Interviewer: What is the target, and where does the binder sit?

Designer: The target is lysozyme, an enzyme that cleaves bacterial cell walls. A helical minibinder of 94 residues lies across several of its loops and adjoining helices. All structures and binding outcomes here are computational predictions, and none has been measured.

Interviewer: The target sequence is: MKMSNEGKKVTKYFESLKLRAYPDPATGGKPWTIGYGHTGPDVYPGLAISQTRAEQLLDADLAKAEAEVNKYGHNLTQGQFDCLVDMVFNMGSGFIRPDNINGDFDDFVASGNKVEMRKRIPQFRMANGKVMKGLVRRRAANLALWDGKSGDEAIKLGVAAA

The starting binder is: LDYSEYYGLGNRYFRKVVKGVISVLRSDPEIARRAVEAARTMPREEAAKVLKEIIEENEEKFRAAMDKLGLPPEYFPEDVINVIFSIVKEAEAQ

A model of the two together, with the target as the first chain:
Amino acid sequence: MKMSNEGKKVTKYFESLKLRAYPDPATGGKPWTIGYGHTGPDVYPGLAISQTRAEQLLDADLAKAEAEVNKYGHNLTQGQFDCLVDMVFNMGSGFIRPDNINGDFDDFVASGNKVEMRKRIPQFRMANGKVMKGLVRRRAANLALWDGKSGDEAIKLGVAAA
Amino acid sequence: LDYSEYYGLGNRYFRKVVKGVISVLRSDPEIARRAVEAARTMPREEAAKVLKEIIEENEEKFRAAMDKLGLPPEYFPEDVINVIFSIVKEAEAQ
């Protein structure tokens, strides 16, 4: 499966667009970032890109998340696929990989237990032991995608959640 | 049901907020001094109130730093406070 345009609307909202490369503030330099959170050896000081190029880079970066969801997911609807792809893009694939010692979500993915998966998606909202309000919003948008809402409605519901 | 900090550490949102906060602290030593002092020396609830005041007094700097990193236009002082505590505690643990 591939992420739908509705799912990509959610990813684009939460990653936001930058058409000029910017440095990592912690280093004052590398890694440089451009587009929708794209990093790599192709990003350097002074680089500028079009919106069309930023979307091409996003599609390539999303292909990695799509591959992880396709590898471990079972009989997903398009909305369920889009939800998981954005979550993998946001926080890596550790939560869906088999034998993840940090939780039970990968067990529900492996068994195809959609009811338990849906129940738990909103709970991926913590960083460093604290609830992050920005993650509450993104998970609510992800859950709206899971339920088959459009990207615009998912963003609206996500923004309203916190 | 605790989806722990292990999933949060790789989170793009958390990492961007960390980078934005570091940017502000590096650019304004007085903000850094006040934030570090509050986080190190006060009970957690009292420190959080002081940190909220610092963030609100310097909202333009914090918002500009977050915007520069491609975060959505809405950001949360509470998320910034949590990140400041994380940065200070990591610096002390080194």
């Amino acid at each position: 499966m591939k992420m739908s345009n509705e799912g990509k609307k959610v990813t684009k909202y939460f990653e936001s667009l930058k058409l000029r490369a910017y440095p990592d503030p912690a280093t004052g330099g590398k890694p440089w970032t451009i587009g929708y959170g794209h990093t790599g050896p192709d990003v350097y000081p002074g680089l500028a890109i079009s919106q069309t190029r930023a979307e091409q880079l996003l599609d390539a970066d999303l292909a990695k998340a799509e591959a992880e969801v396709n590898k471990y997911g079972h009989n997903l609807t398009q909305g369920q696929f889009d939800c998981l792809v954005d979550m993998v893009f946001n926080m890596g694939s550790g939560f869906i990989r088999p034998d993840n010692i940090n939780g039970d979500f990968d067990d529900f993915v492996a068994s195809g237990n959609k009811v338990e998966m849906r129940k738990r998606i909103p709970q991926f909202r913590m960083a460093n032991g604290k609830v992050m309000k920005g993650l509450v919003r993104r998970r609510a948008a992800n859950l709206a995608l899971w339920d088959g809402k459009s990207g615009d409605e998912a963003i609206k519901l996500g923004v309203a959640a916190a | 049901l605790d989806y722990s900090e292990y999933y949060g550490l790789g989170n793009r949102y958390f990492r961007k907020v960390v980078k934005g906060v570091i940017s502000v602290l590096r650019s304004d030593p007085e903000i850094a001094r006040r934030a570090v002092e509050a986080a190190r020396t006060m009970p957690r609830e009292e420190a959080a109130k002081v940190l909220k005041e610092i963030i609100e007094e310097n909202e333009e700097k914090f918002r500009a730093a977050m915007d520069k990193l491609g975060l959505p236009p809405e950001y949360f002082p509470e998320d910034v406070i949590n990140v400041i505590f994380s940065i200070v505690k990591e610096a002390e643990a080194q």

What does Tyr13Phe do in the binder's second helix?

Designer: Predicted affinity decreases. Tyr13 rests against target Met132, Gly134 and Leu135, whereas the phenylalanine design cannot be placed reliably. Only the hydroxyl is removed, which suggests it matters, although the contacts show no hydrogen bond for it.

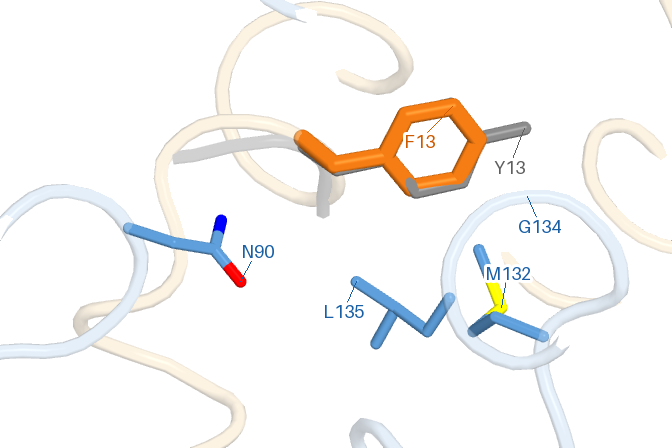
Tyr13Phe near target Met132, Gly134 and Leu135, with the old side chain gray, the new one orange and target residues blue. The close-ups each come from a single predicted structure, whose polar contacts are dashed; the text follows the consensus of the predictions, so the two can differ.

Interviewer: And Lys68Leu, in the fourth helix?

Designer: It ranks higher and becomes the template, the design on which further mutations are made. Both side chains only graze target Lys18 and Tyr22, so the contacts do not explain the gain. Removing a positive charge near target Lys18 may help.

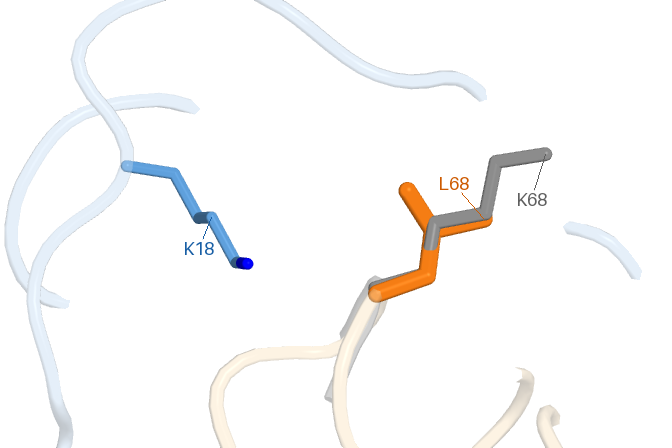
Lys68Leu beside target Lys18.

Interviewer: What about Leu68Gly at the same position?

Designer: That is expected to reduce affinity, so leucine stays. The marginal contacts persist, but binder Phe14 leaves target Met132 while binder Tyr7 picks up target Met91. Glycine's flexibility may weaken the helix.

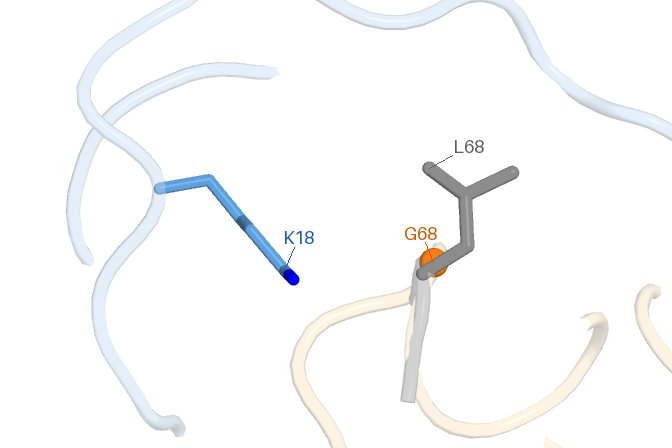
Leu68Gly beside target Lys18.

Interviewer: How does Arg12Lys fare in the second helix?

Designer: Predicted affinity decreases sharply. Arg12 forms a salt bridge with target Glu15, hydrogen-bonds to the backbones of target Gly37 and Phe89, and lies against target Phe89 and Asn90. Lysine retains only the backbone-to-backbone hydrogen bond with target Asn90. Charge alone apparently cannot replace arginine's flat guanidinium group, which can engage several partners at once.

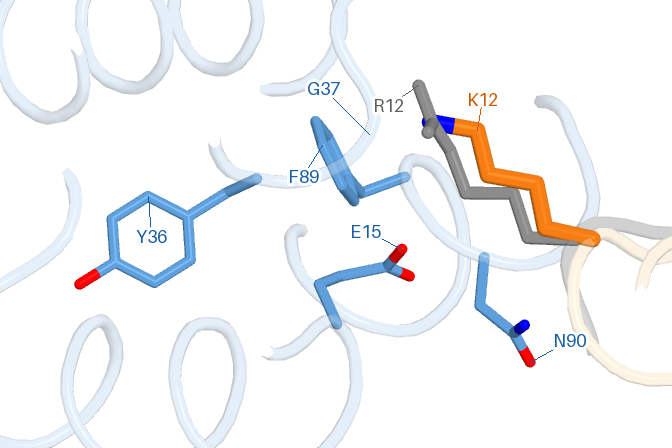
Arg12Lys among target Glu15, Gly37, Phe89 and Asn90.

Interviewer: And Pro72Ser, in the loop after the fourth helix?

Designer: It is predicted to be harmless, but brings no gain, so proline stays. Serine gives up proline's packing against target Tyr13 and Phe14, and binder Glu74 and Ser86 also lose some packing. Those contacts seem dispensable.

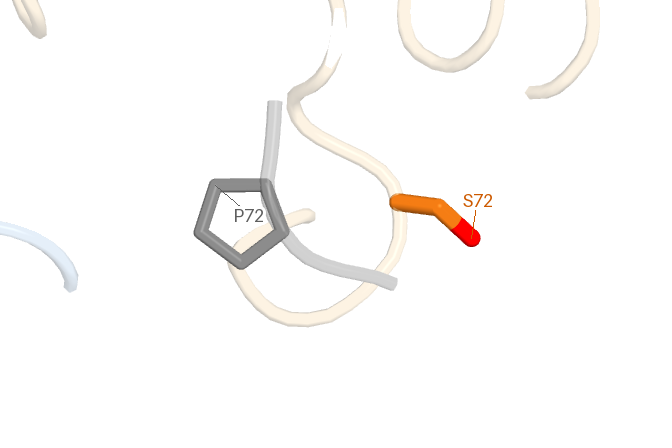
Pro72Ser, with the old binder laid onto the new pose and no target residue close enough to draw.

Interviewer: What happens with Leu69Tyr, in the fourth helix?

Designer: Predicted affinity increases, making this the template. Tyrosine still lies against target Tyr22 and Pro25, and binder Ile22 now reaches that proline too. A backbone hydrogen bond to target Tyr22 disappears, as does binder Lys19's salt bridge with target Asp24. Aromatic rings pair well with proline and other rings, which plausibly outweighs those losses.

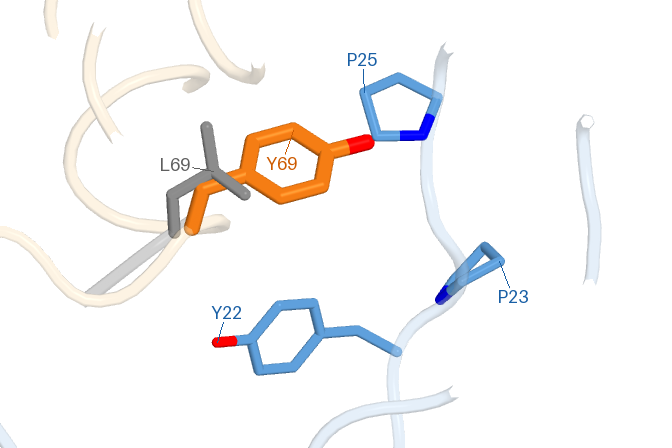
Leu69Tyr beside target Tyr22, Pro23 and Pro25.

Interviewer: What about Asp79Tyr, in the fifth helix?

Designer: The design ranks far lower. Asp79 nestles against target Met132 and Lys133 and hydrogen-bonds to the backbones of target Lys133 and Gly134. With tyrosine, no dependable binding arrangement emerges. A small carboxylate suits backbone amide groups, and a bulky ring probably cannot fit in its place.

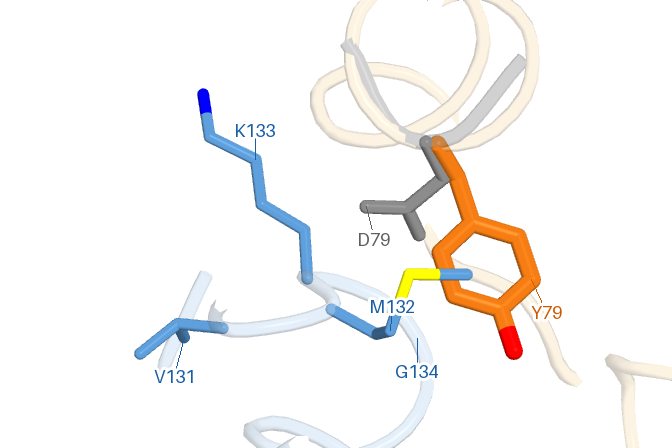
Asp79Tyr laid onto the earlier pose, near target Met132, Lys133 and Gly134.

Interviewer: And Leu68Lys, restoring the starting residue on this template?

Designer: It is predicted to be very harmful. Leucine's light touch on target Lys18 and Tyr22 gives way to no consistent contact, and the binder shifts. Binder Arg12 loses its salt bridge with target Glu15, while binder Ile22 and Ser23 come away from target Ala26 and Pro25, respectively. A peripheral residue can apparently influence how the whole binder sits.

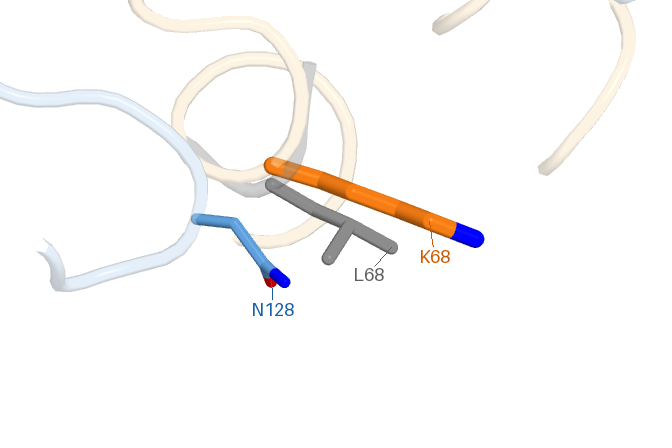
Leu68Lys with target Asn128, the old binder laid onto the new pose.

Interviewer: How does Phe76Arg do, in the loop before the fifth helix?

Designer: It is expected to reduce affinity greatly. Phe76 lies against target Lys133, Gly134 and Arg137. Arginine keeps some packing and hydrogen-bonds to the backbone of target Ala162, but brings positive charge close to target Arg137. Binder Glu74 and Glu78 lose their respective salt bridges to target Arg137 and Lys133. Repulsion at this basic patch is a likely cause.

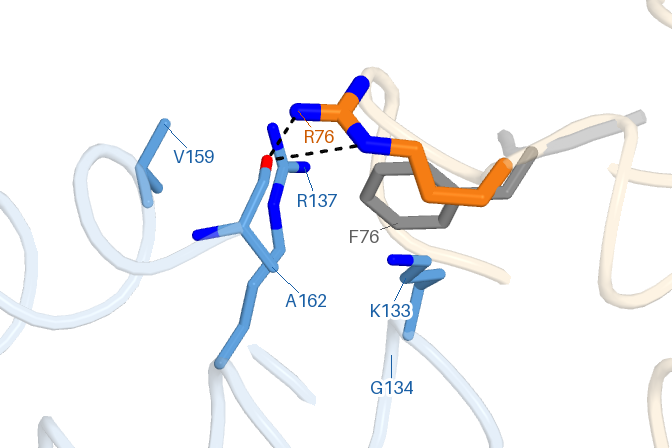
Phe76Arg among target Lys133, Gly134, Arg137 and Ala162.

Interviewer: What does Leu68Met do?

Designer: Predicted affinity is essentially unchanged, and leucine stays. Methionine brushes target Lys18 and Tyr22 just as leucine does. Taken with lysine and glycine, this suggests a preference for an uncharged side chain that supports a helix.

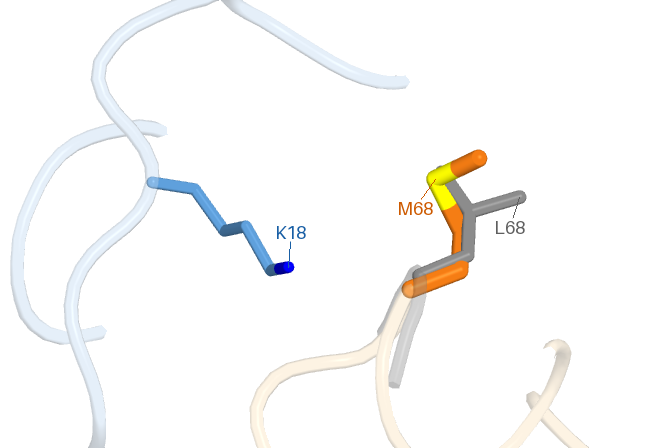
Leu68Met beside target Lys18.

Interviewer: And Asn11Tyr, in the loop before the second helix?

Designer: That design ranks far below the template. Asn11 touches target Leu135 and, in the starting complex, hydrogen-bonds to target Asn90. The tyrosine design has no trustworthy placement, perhaps because there is too little room for a ring.

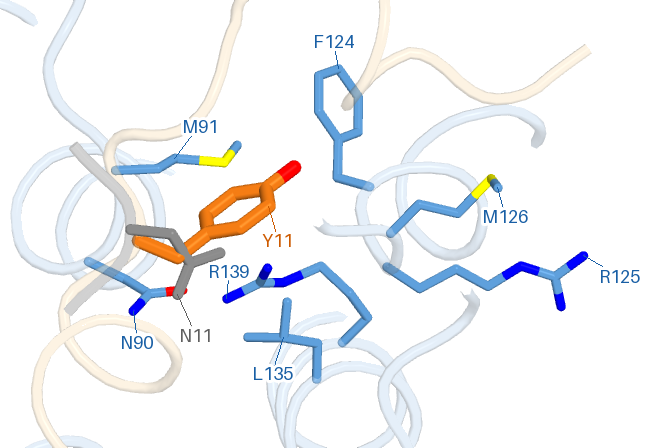
Asn11Tyr among target Asn90, Met91, Met126 and Leu135.

Interviewer: What about Tyr3Lys, in the first helix?

Designer: It ranks about level and is not kept. In the template, Tyr3 only skims target Gly103, and lysine is similarly tentative near target Asp99, Ile101 and Asp104, forming no salt bridge. Binder Ser86 loses its hydrogen bond to target Asn128 without evident cost.

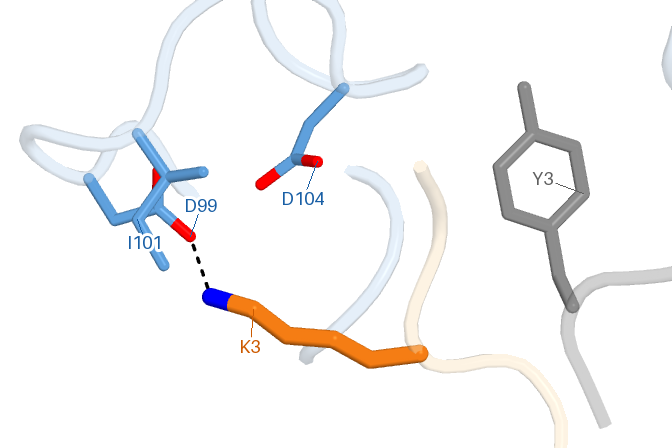
Tyr3Lys near target Asp99, Ile101 and Asp104, with the old binder laid onto the new pose.

Interviewer: How does Asn82Trp fare in the fifth helix?

Designer: Little change in affinity is expected, so asparagine stays. Asn82 leans on target Lys130. Tryptophan adds packing with target Asn128 and Met132 and a hydrogen bond to the backbone of target Ala127, while binder Pro72 leaves target Phe14. More contacts at one position need not improve a design.

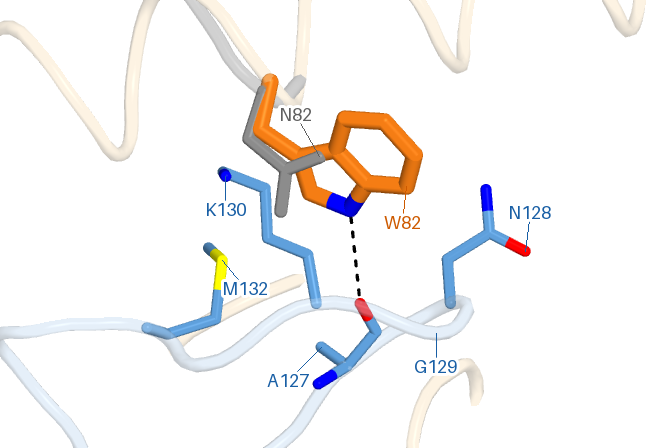
Asn82Trp among target Ala127, Asn128, Lys130 and Met132.

Interviewer: And Ser86Phe, one turn along?

Designer: It is expected to enhance affinity and joins the template. Serine's hydrogen bond to target Asn128 is replaced by a ring lying against that residue, and binder Asn82 gains a hydrogen bond to it. The benefit may come from covering more of this loop while a neighbor supplies the polar partner.

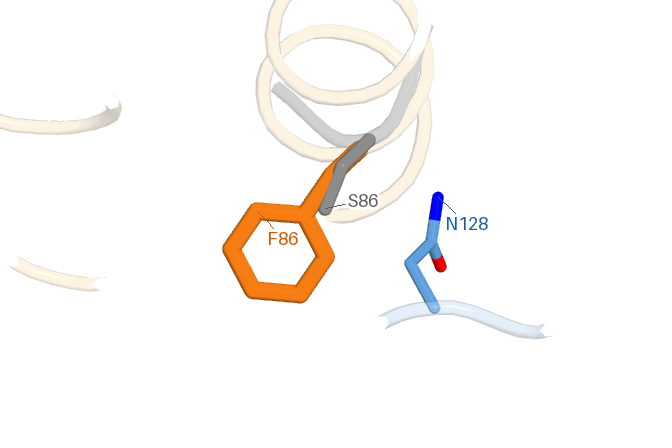
Ser86Phe beside target Asn128.

Interviewer: What happens with Tyr13Leu?

Designer: Predicted affinity decreases. Leucine meets target Met132, Gly134 and Leu135 just as tyrosine does, so the contacts leave the loss unexplained. Since phenylalanine also ranks lower, tyrosine's full shape, including its hydroxyl, may be what fits.

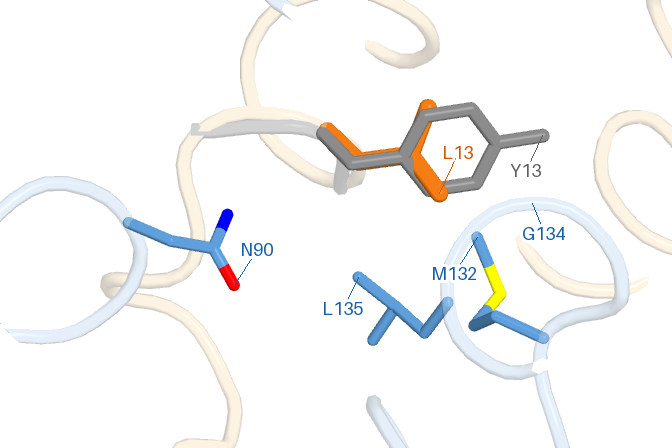
Tyr13Leu near target Met132, Gly134 and Leu135.

Interviewer: And Glu5Ser, in the first helix?

Designer: It is predicted to be neutral, leaving the template as it is. Glu5 touches target Asn102, whereas serine has no regular partner. Binder Tyr6 leaves target Phe124, but binder Leu9 reaches target Asn128 and binder Gly70 gains a backbone hydrogen bond to target Ser16. These small changes may balance out.

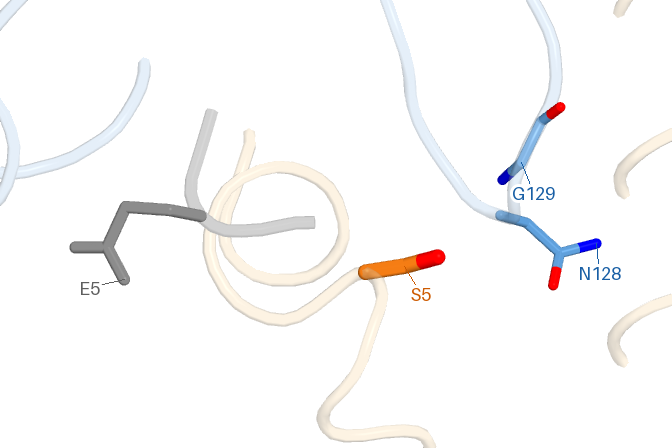
Glu5Ser with target Asn128 and Gly129, the old binder laid onto the new pose.

Interviewer: What does Asp2Pro do, near the amino terminus?

Designer: The ranking hardly moves, and aspartate stays. Its faint contact with target Asn102 disappears with proline. Again binder Leu9 gains target Asn128 and binder Tyr6 loses target Phe124, suggesting that this end can adjust at little cost.

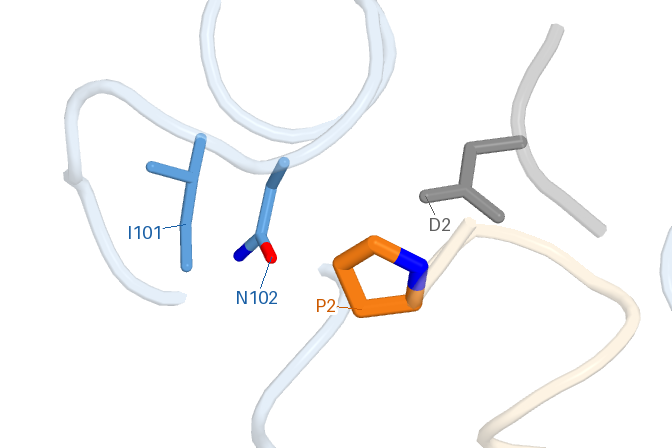
Asp2Pro near target Ile101 and Asn102, with the old binder laid onto the new pose.

Interviewer: Which design ranks highest overall?

Designer: The one carrying Lys68Leu, Leu69Tyr and Ser86Phe. It ranks far above the start, and its interface is predicted with confidence.

Its sequence is: LDYSEYYGLGNRYFRKVVKGVISVLRSDPEIARRAVEAARTMPREEAAKVLKEIIEENEEKFRAAMDLYGLPPEYFPEDVINVIFFIVKEAEAQ

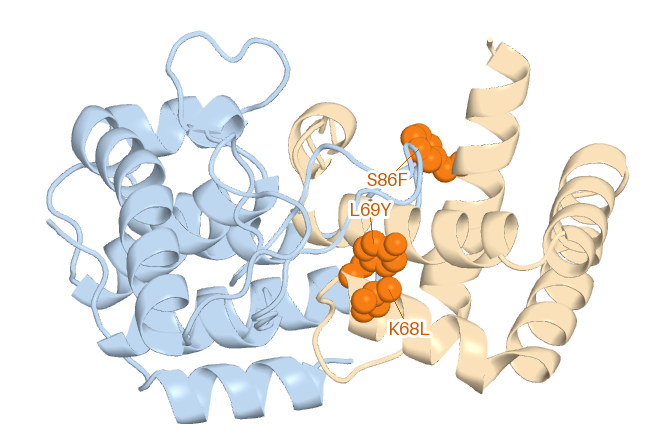
The final complex, with the target pale blue, the binder pale orange and the side chains that differ from the start as orange spheres.

Interviewer: So what does this target want from a binder?

Designer: The predictions favor precise polar anchors: binder Arg12 for target Glu15 and nearby backbone groups, binder Asp79 for the backbone of target Lys133 and Gly134, and a compact asparagine at binder position 11. Around these they favor aromatic side chains, with binder Tyr13 against target Met132 and Leu135, binder Tyr69 against target Tyr22 and Pro25, binder Phe76 against target Lys133 and Arg137, and binder Phe86 against target Asn128.

Elsewhere on the binder, leucine or methionine suits position 68, while positions 2, 3, 5, 72 and 82 each tolerate the one substitution tried. The predictions argue against bulky rings at 11 and 79, positive charge at 68 and 76, and glycine at 68. They also disfavor seemingly conservative replacements of Arg12 and Tyr13.